# Minibinder design against ribosomal protein uL18

The binder covers a face of beta sheet and its neighbouring loops on large ribosomal subunit protein uL18 from Neisseria meningitidis serogroup C. Aromatic and aliphatic side chains lie on this surface among polar and charged ones.

Target sequence: MDKHTTRLRRARKTRARIADLKMVRLCVFRSNNHIYAQVISAEGDKVLAQASTLEAEVRGSLKSGSNVEAAAIVGKRIAEKAKAAGVEKVAFDRSGFQYHGRVKALAEAARENGLSF

Starting binder, 74 residues: EEEEEEEEEEELEEEDQEMYDQLFEKIYFMNMSGKLSIRTMLRLIRMLAKFRRKGDRRILFEVMRLVEEEVARQ

Here is the predicted structure of the unmutated complex.
């Protein structure tokens, strides 16, 4: 009932509750020069799919792994691989990175290509 | 075509950016080769994201120490 006064402290508990719901996660990570995505099982012990700008298929088609266009390609690829692994609905986990730029582009491309979150 | 400037997070000093990238890639590839668990990789990457936001080199050195411990266990 007291939903507003504990919001900041409960942000950490909310993340624990998401893990407790046993959802498959789409985790996004980035370096200065690359962006990476992993679809991690609900139990957190297995990578079900992964894609990144380091893959030869992606590197060969891009000059840089650091721009929004590259992130969109990775988002499309992770969605395709996740669907091939039988995953359609995920919880999005930006892993402490801000939701803009490359992270946002990856997430939007993943949605456009069939992942639900 | 319009030029769009994508504003990233505040940039670290160049030395810190290089150390961040090297550690990140090492951690990620250790996981991909089976030498680092998913839980440990996620923990270390979250620490690196915090380092990127705060610039606190103590976080960076702690990540380096933890990675070295994992390598020594191999």
């Amino acid at each position: 009932m007291d939903k507003h006064t504990t919001r900041l402290r409960r942000a950490r508990k909310t993340r624990a509750r998401i893990a407790d719901l046993k959802m498959v996660r789409l985790c996004v990570f980035r370096s200065n020069n690359h962006i990476y995505a992993q679809v991690i099982s609900a139990e957190g012990d297995k990578v079900l799919a992964q894609a990144s700008t380091l893959e030869a298929e992606v590197r060969g088609s891009l000059k840089s792994g650091s721009n929004v266009e590259a992130a969109a390609i990775v988002g499309k690829r992770i969605a395709e691989k996740a669907k091939a692994a039988g995953v359609e609905k995920v919880a999005f986990d930006r892993s402490g990175f801000q939701y803009h730029g490359r992270v946002k582009a990856l997430a939007e491309a993943a949605r456009e290509n069939g992942l639900s979150f | 075509e319009e030029e769009e400037e994508e504003e990233e997070e505040e940039e670290l000093e160049e030395e810190d950016q290089e150390m961040y990238d090297q550690l990140f890639e090492k951690i990620y590839f250790m996981n991909m080769s089976g030498k680092l668990s998913i839980r440990t990789m996620l923990r270390l990457i979250r620490m690196l994201a915090k380092f990127r936001r705060k610039g606190d080199r103590r976080i960076l050195f702690e990540v380096m120490r933890l990675v070295e411990e994992e390598v020594a266990r191999q």

The binder's first helix lies across target Phe29, Tyr36 and the loop around Asn32. Its second helix meets target Phe29, Ile40 and Phe97, and its acidic N-terminal loop reaches target Arg30. All structures and shifts in binding described here come from computation, not experiment. Each variant is made from the parent, the best design so far, and compared with it.

1. Arginine goes in place of Glu9, a loop residue salt-bridged to target Arg30, and threonine in place of Ala49, which rests on target Gly96 and Phe97 from the second helix. Predicted affinity falls, and the starting design remains the parent. The variant cannot be placed reliably on the target. Charge repulsion at position 9 and crowding at position 49 are both plausible causes.

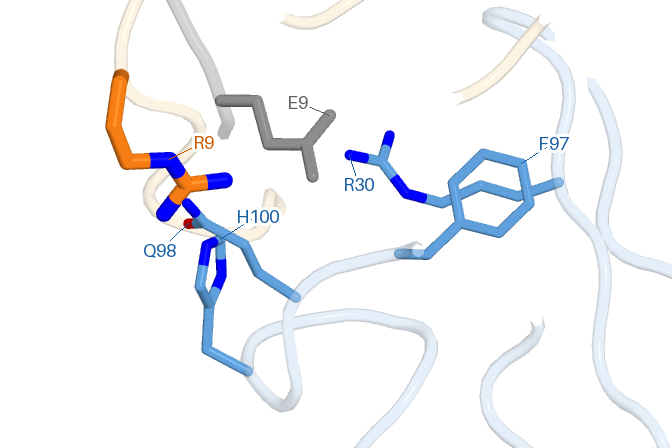
Arginine (orange) in place of Glu9 (gray), overlaid on the parent's pose, with target Arg30, Phe97, Gln98 and His100 in blue. Throughout, dashed lines are the polar contacts of just the one model drawn; the text goes by what most predictions agree on, which may be fewer bonds.

2. This variant has glycine in place of Glu6, alanine in place of Gln17 and arginine in place of Met32. Glu6 grazes target Gly101, while in the first helix Gln17 grazes target Asn32 and Met32 lies against target Gln50. Predicted affinity rises, and all three edits enter the parent. Binder Arg32 keeps the Gln50 contact, and binder Asp21 gains hydrogen bonds to target Ser31 and Asn33, though the second helix loses some packing. The new bonds may explain the gain, but no single edit can be credited.

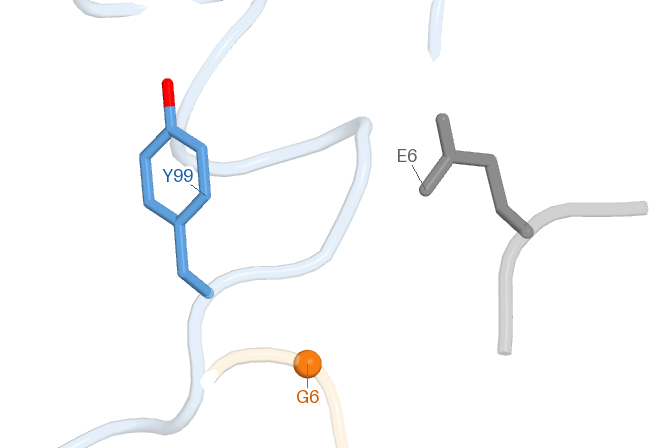
Glycine in place of Glu6 near target Tyr99, with the old binder overlaid on the new pose.

3. The first helix takes leucine in place of Phe29, which touches target Leu54, and methionine in place of Arg32, which touches target Gln50. Predicted affinity is about the same, so the parent stays. Leucine only brushes Leu54, but binder Glu25 now meets that residue, perhaps compensating. Methionine retains the Gln50 contact.

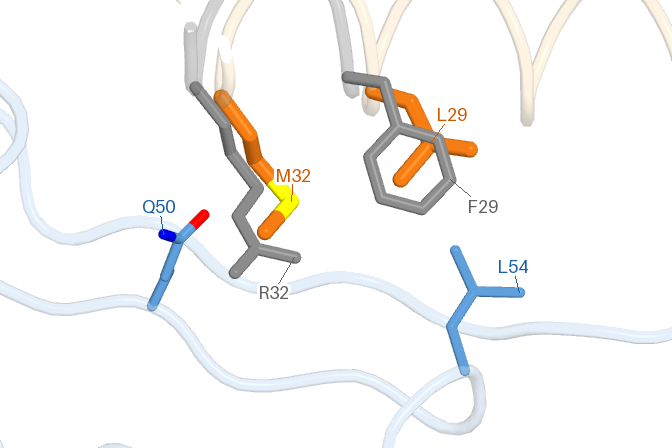
Methionine in place of Arg32 and leucine in place of Phe29, with target Gln50 and Leu54.

4. The edits are leucine in place of Glu5, arginine in place of Phe24 and valine in place of Ile45. Glu5 has no lasting contact, Phe24 sits among target Phe29, Arg30, Ser31 and Phe97, and Ile45 touches target Phe29. Predicted affinity falls sharply, and the edits are dropped. No dependable pose emerges. The likeliest cause is the arginine, which brings positive charge into an aromatic patch beside target Arg30.

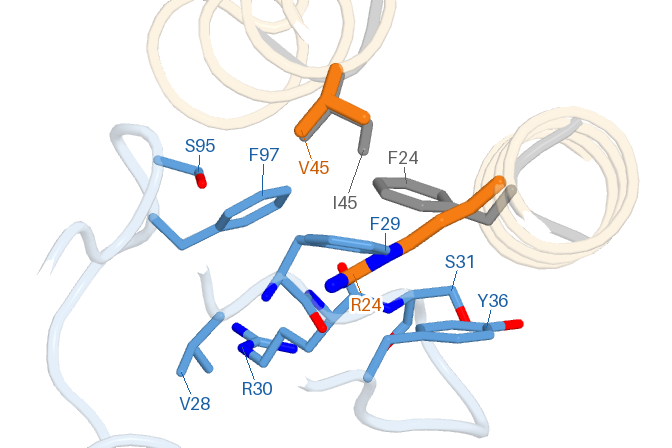
Arginine in place of Phe24 and valine in place of Ile45, overlaid on the parent's pose near target Phe29, Arg30, Tyr36 and Phe97.

5. Asparagine goes in place of Glu9, the salt-bridge partner of target Arg30, and histidine in place of Arg52, which skims target Asn32 from the second helix. The parent is retained, as predicted affinity falls. Asparagine makes no stable contact, histidine touches the target only lightly, and binder Asp21 loses its bond to target Ser31. Losing the salt bridge would fit both this result and variant 1.

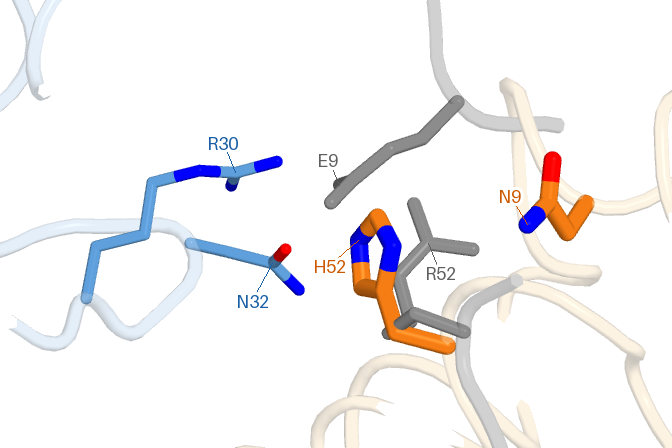
Asparagine in place of Glu9 and histidine in place of Arg52 near target Arg30 and Asn32, with the old binder overlaid on the new pose.

6. Valine stands in place of binder Phe29, which leans on target Leu54, and glutamate in place of Ala49, which lies against target Gly96 and Phe97. Predicted affinity falls steeply, and neither edit is kept. The binding geometry is uncertain. A charged side chain may not fit where alanine approaches the target loop, and valine, a poor helix former, may add to the cost.

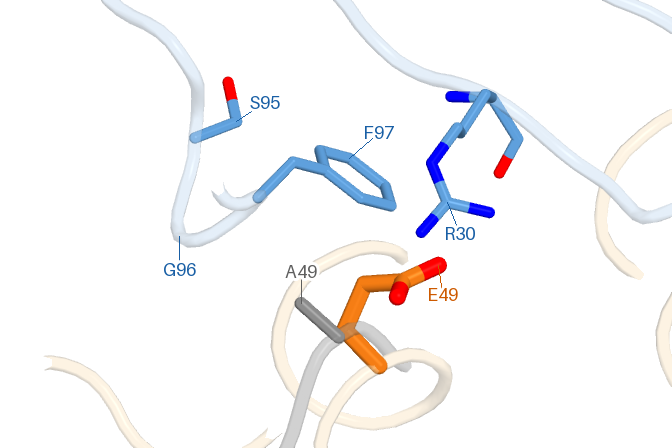
Glutamate in place of Ala49, with target Arg30, Ser95, Gly96 and Phe97.

7. This variant has glycine in place of Glu7, in faint contact with target Gln98 and His100, and valine in place of Asn31, which hydrogen-bonds to target Gln38 from the first helix. A large fall in predicted affinity leaves the parent unchanged. There is no trustworthy pose to inspect, but valine's side chain cannot hydrogen-bond, making the Gln38 bond a likely loss.

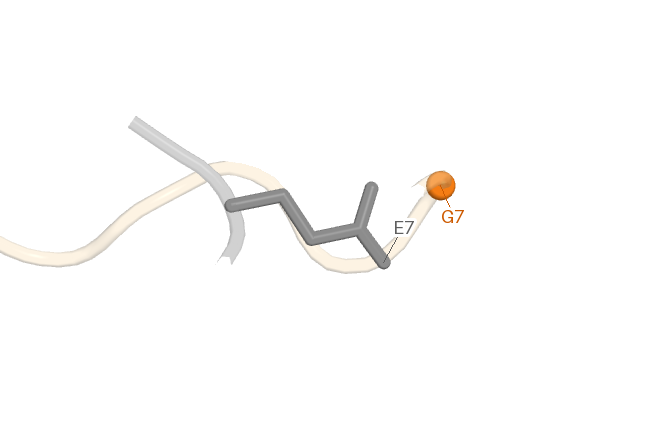
Glycine in place of Glu7, overlaid on the parent's pose, with no target residue near enough to draw.

8. Methionine goes in place of Phe24, on the patch around target Phe29, and glutamine in place of Met41, which rests against target Gln38 from the second helix. Predicted affinity rises sharply, and this becomes the parent. Binder Met24 keeps the old contacts and adds target Tyr36, while binder Gln41 hydrogen-bonds to Gln38. A flexible nonpolar chain may fit the patch better, and an amide suits an amide partner, but the two contributions cannot be separated.

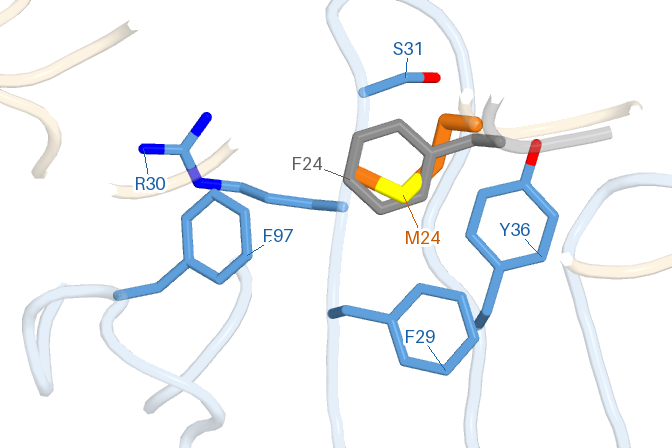
Methionine in place of Phe24, with target Phe29, Arg30, Ser31, Tyr36 and Phe97.

9. The edits are glutamate in place of Tyr20, arginine in place of Asn31 and valine in place of Ile38. Tyr20 bonds to the backbone of target Arg30, Asn31 bonds to target Gln38, and Ile38 nestles against target Ile40, Asp45, Lys46 and Val47. Predicted affinity falls, so the parent stands. Glutamate bonds instead to the backbone of target Asn32, arginine trades Gln38 for Val47, and valine no longer reaches Val47. Any of these shifts could be responsible.

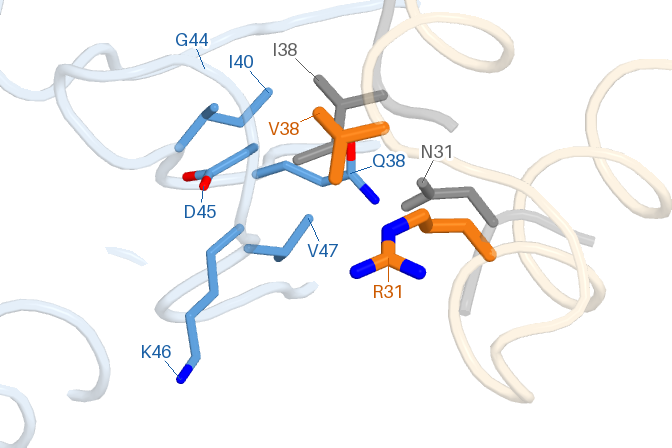
Valine in place of Ile38 and arginine in place of Asn31, with target Gln38, Ile40 and the Gly44 to Val47 loop.

10. The first helix takes lysine in place of Glu25, which touches target Leu54, and glutamine in place of Asn31, which bonds to target Gln38. Predicted affinity rises, and both edits are carried forward. Each new residue keeps its predecessor's partner, and binder Asp21 loses a bond to target Asn32, so the contacts do not explain the gain.

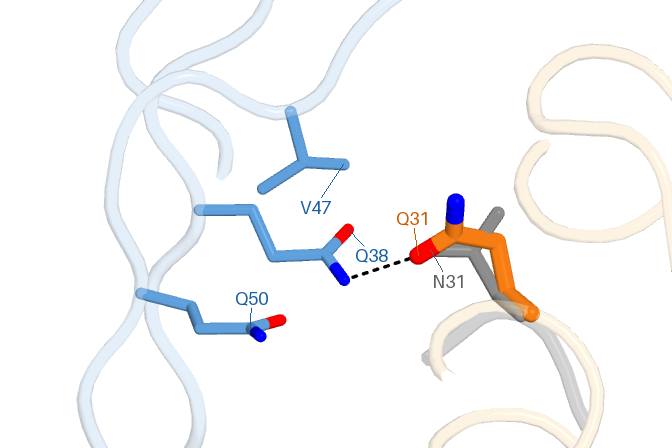
Glutamine in place of Asn31, with target Gln38, Val47 and Gln50.

11. The second helix receives valine in place of both Ile38 and Ile45, and lysine in place of Arg52. Ile38 meets target Ile40 and the Val47 loop, Ile45 meets target Phe29, and Arg52 grazes target Asn32. Predicted affinity falls, and the variant is set aside. Binder Val45 still touches Phe29 and lysine gains a bond to Asn32, but binder Val38 again misses Val47, suggesting that isoleucine's extra carbon matters there.

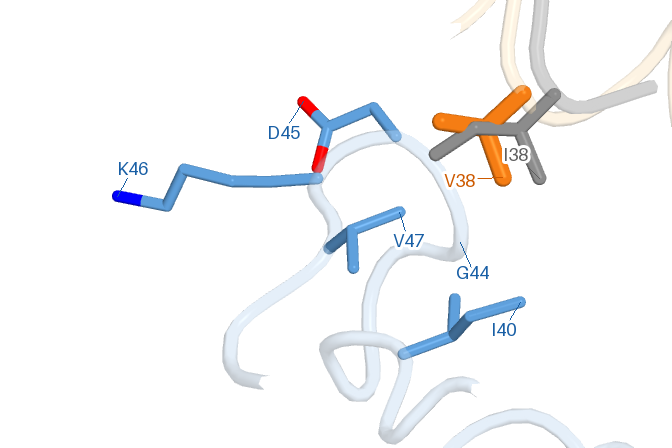
Valine in place of Ile38, with target Ile40 and the Gly44 to Val47 loop.

12. Glutamate goes in place of Ala17, which brushes target Asn32, and methionine in place of Arg32, which lies on target Gln50. The result is a fall in predicted affinity, and the parent stays. Methionine keeps its partner and glutamate bonds to Asn32, but binder Asp21 loses its bonds to the backbone of target Asn32 and Asn33. The new bond may come at the expense of better ones.

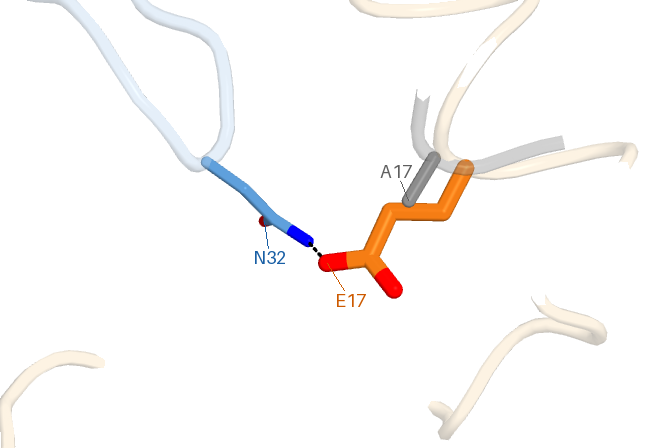
Glutamate in place of Ala17, with target Asn32.

13. This variant pairs glutamate in place of Ala17, at the edge of target Asn32, with valine in place of Ile38, against target Ile40 and the Val47 loop. Predicted affinity falls, and both edits are discarded. Glutamate hardly engages Asn32, valine loses Val47, and binder Asp21 again gives up its backbone partners. These losses apparently outweigh a new bond from binder Tyr28 to target Gln50.

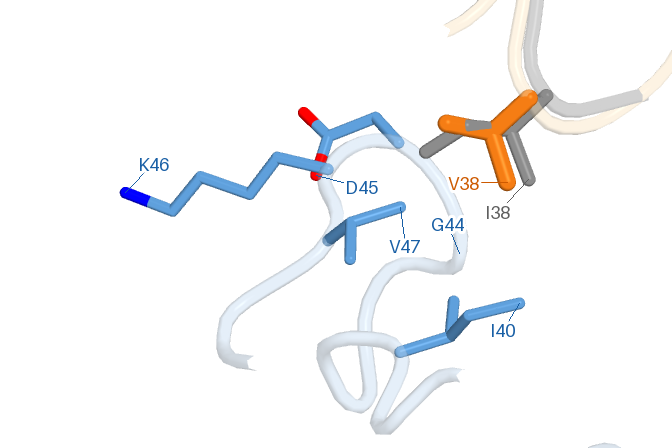
Valine in place of Ile38, beside target Ile40, Asp45, Lys46 and Val47.

14. Glutamine goes in place of Tyr20, which bonds to the backbone of target Arg30 and covers Ser31 and Asn32, and methionine in place of Arg32, next to target Gln50. Predicted affinity falls, leaving the parent as it is. Glutamine finds no steady partner, and binder Asp21 loses bonds to target Asn32 and Asn33. Methionine still touches Gln50 and also appears in the neutral variant 3, so the missing tyrosine is the likelier cause.

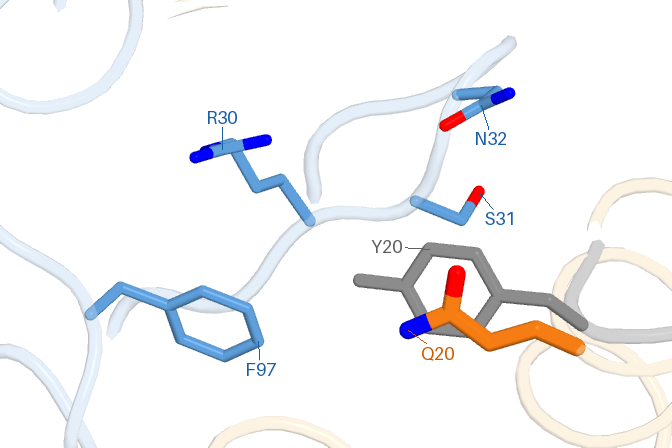
Glutamine in place of Tyr20, with target Arg30, Ser31, Asn32 and Phe97.

15. The edits are glycine in place of Glu7, which skims target Arg30 and His100 to Arg102, and valine in place of Ile45, which rests on target Phe29. Predicted affinity holds roughly level, and the parent is kept. Glycine stays in marginal contact, and valine still reaches Phe29. This tolerance points to binder Val31 as the trouble in variant 7 and strengthens the case against binder Arg24 in variant 4, although the parent differs.

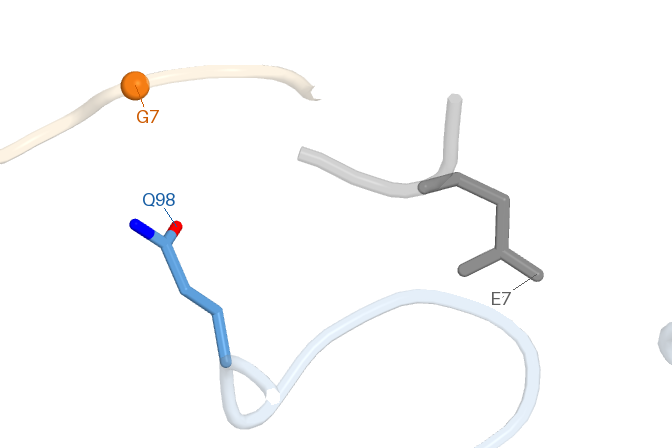
Glycine in place of Glu7 near target Gln98, with the old binder overlaid on the new pose.

16. This variant has leucine in place of Met24, valine in place of Gln31 and serine in place of Arg53. Met24 contacts target Phe29, Ser31 and Tyr36, Gln31 bonds to target Gln38, and Arg53 bonds to the backbone of target Gly96. Predicted affinity falls, and the edits are not kept. Leucine preserves the packing, but valine and serine each forfeit a hydrogen bond, which probably accounts for the decline.

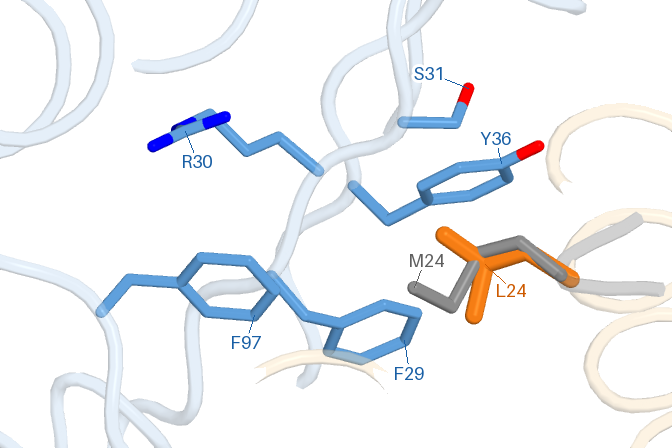
Leucine in place of Met24, with target Phe29, Arg30, Ser31, Tyr36 and Phe97.

The best design overall is variant 10, with a predicted affinity far above that of the start and a confidently modelled interface. It carries Gly6, Ala17, Met24, Lys25, Gln31, Arg32 and Gln41.

Final sequence: EEEEEGEEEEELEEEDAEMYDQLMKKIYFMQRSGKLSIRTQLRLIRMLAKFRRKGDRRILFEVMRLVEEEVARQ

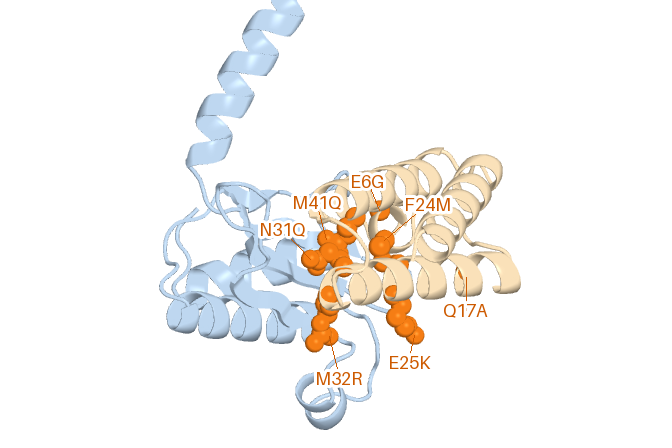
The final complex, with the target in pale blue, the binder in pale orange and the side chains that differ from the start as orange spheres.

Every variant combines edits, so preferences at single positions are inferences. At the centre, the predictions favor nonpolar cover for the patch formed by target Phe29 and Tyr36, supplied by binder Met24, Tyr28 and Ile45, with valine tolerated at 45. They also favor isoleucine at binder position 38, long enough to reach target Val47, and a small alanine at 49 against target Gly96 and Phe97.

Around that centre, they favor matched polar partners. Binder glutamines at 31 and 41 pair with target Gln38, and binder Glu9 pairs with target Arg30. Binder Tyr20 and Asp21 hold the target's Arg30 to Asn33 stretch, and binder Arg53 reaches the backbone of target Gly96. On the binder, the predictions argue against positive charge at 9 or 24, glutamate at 17, loss of the tyrosine at 20, valine at 31 or 38, and added bulk at 49.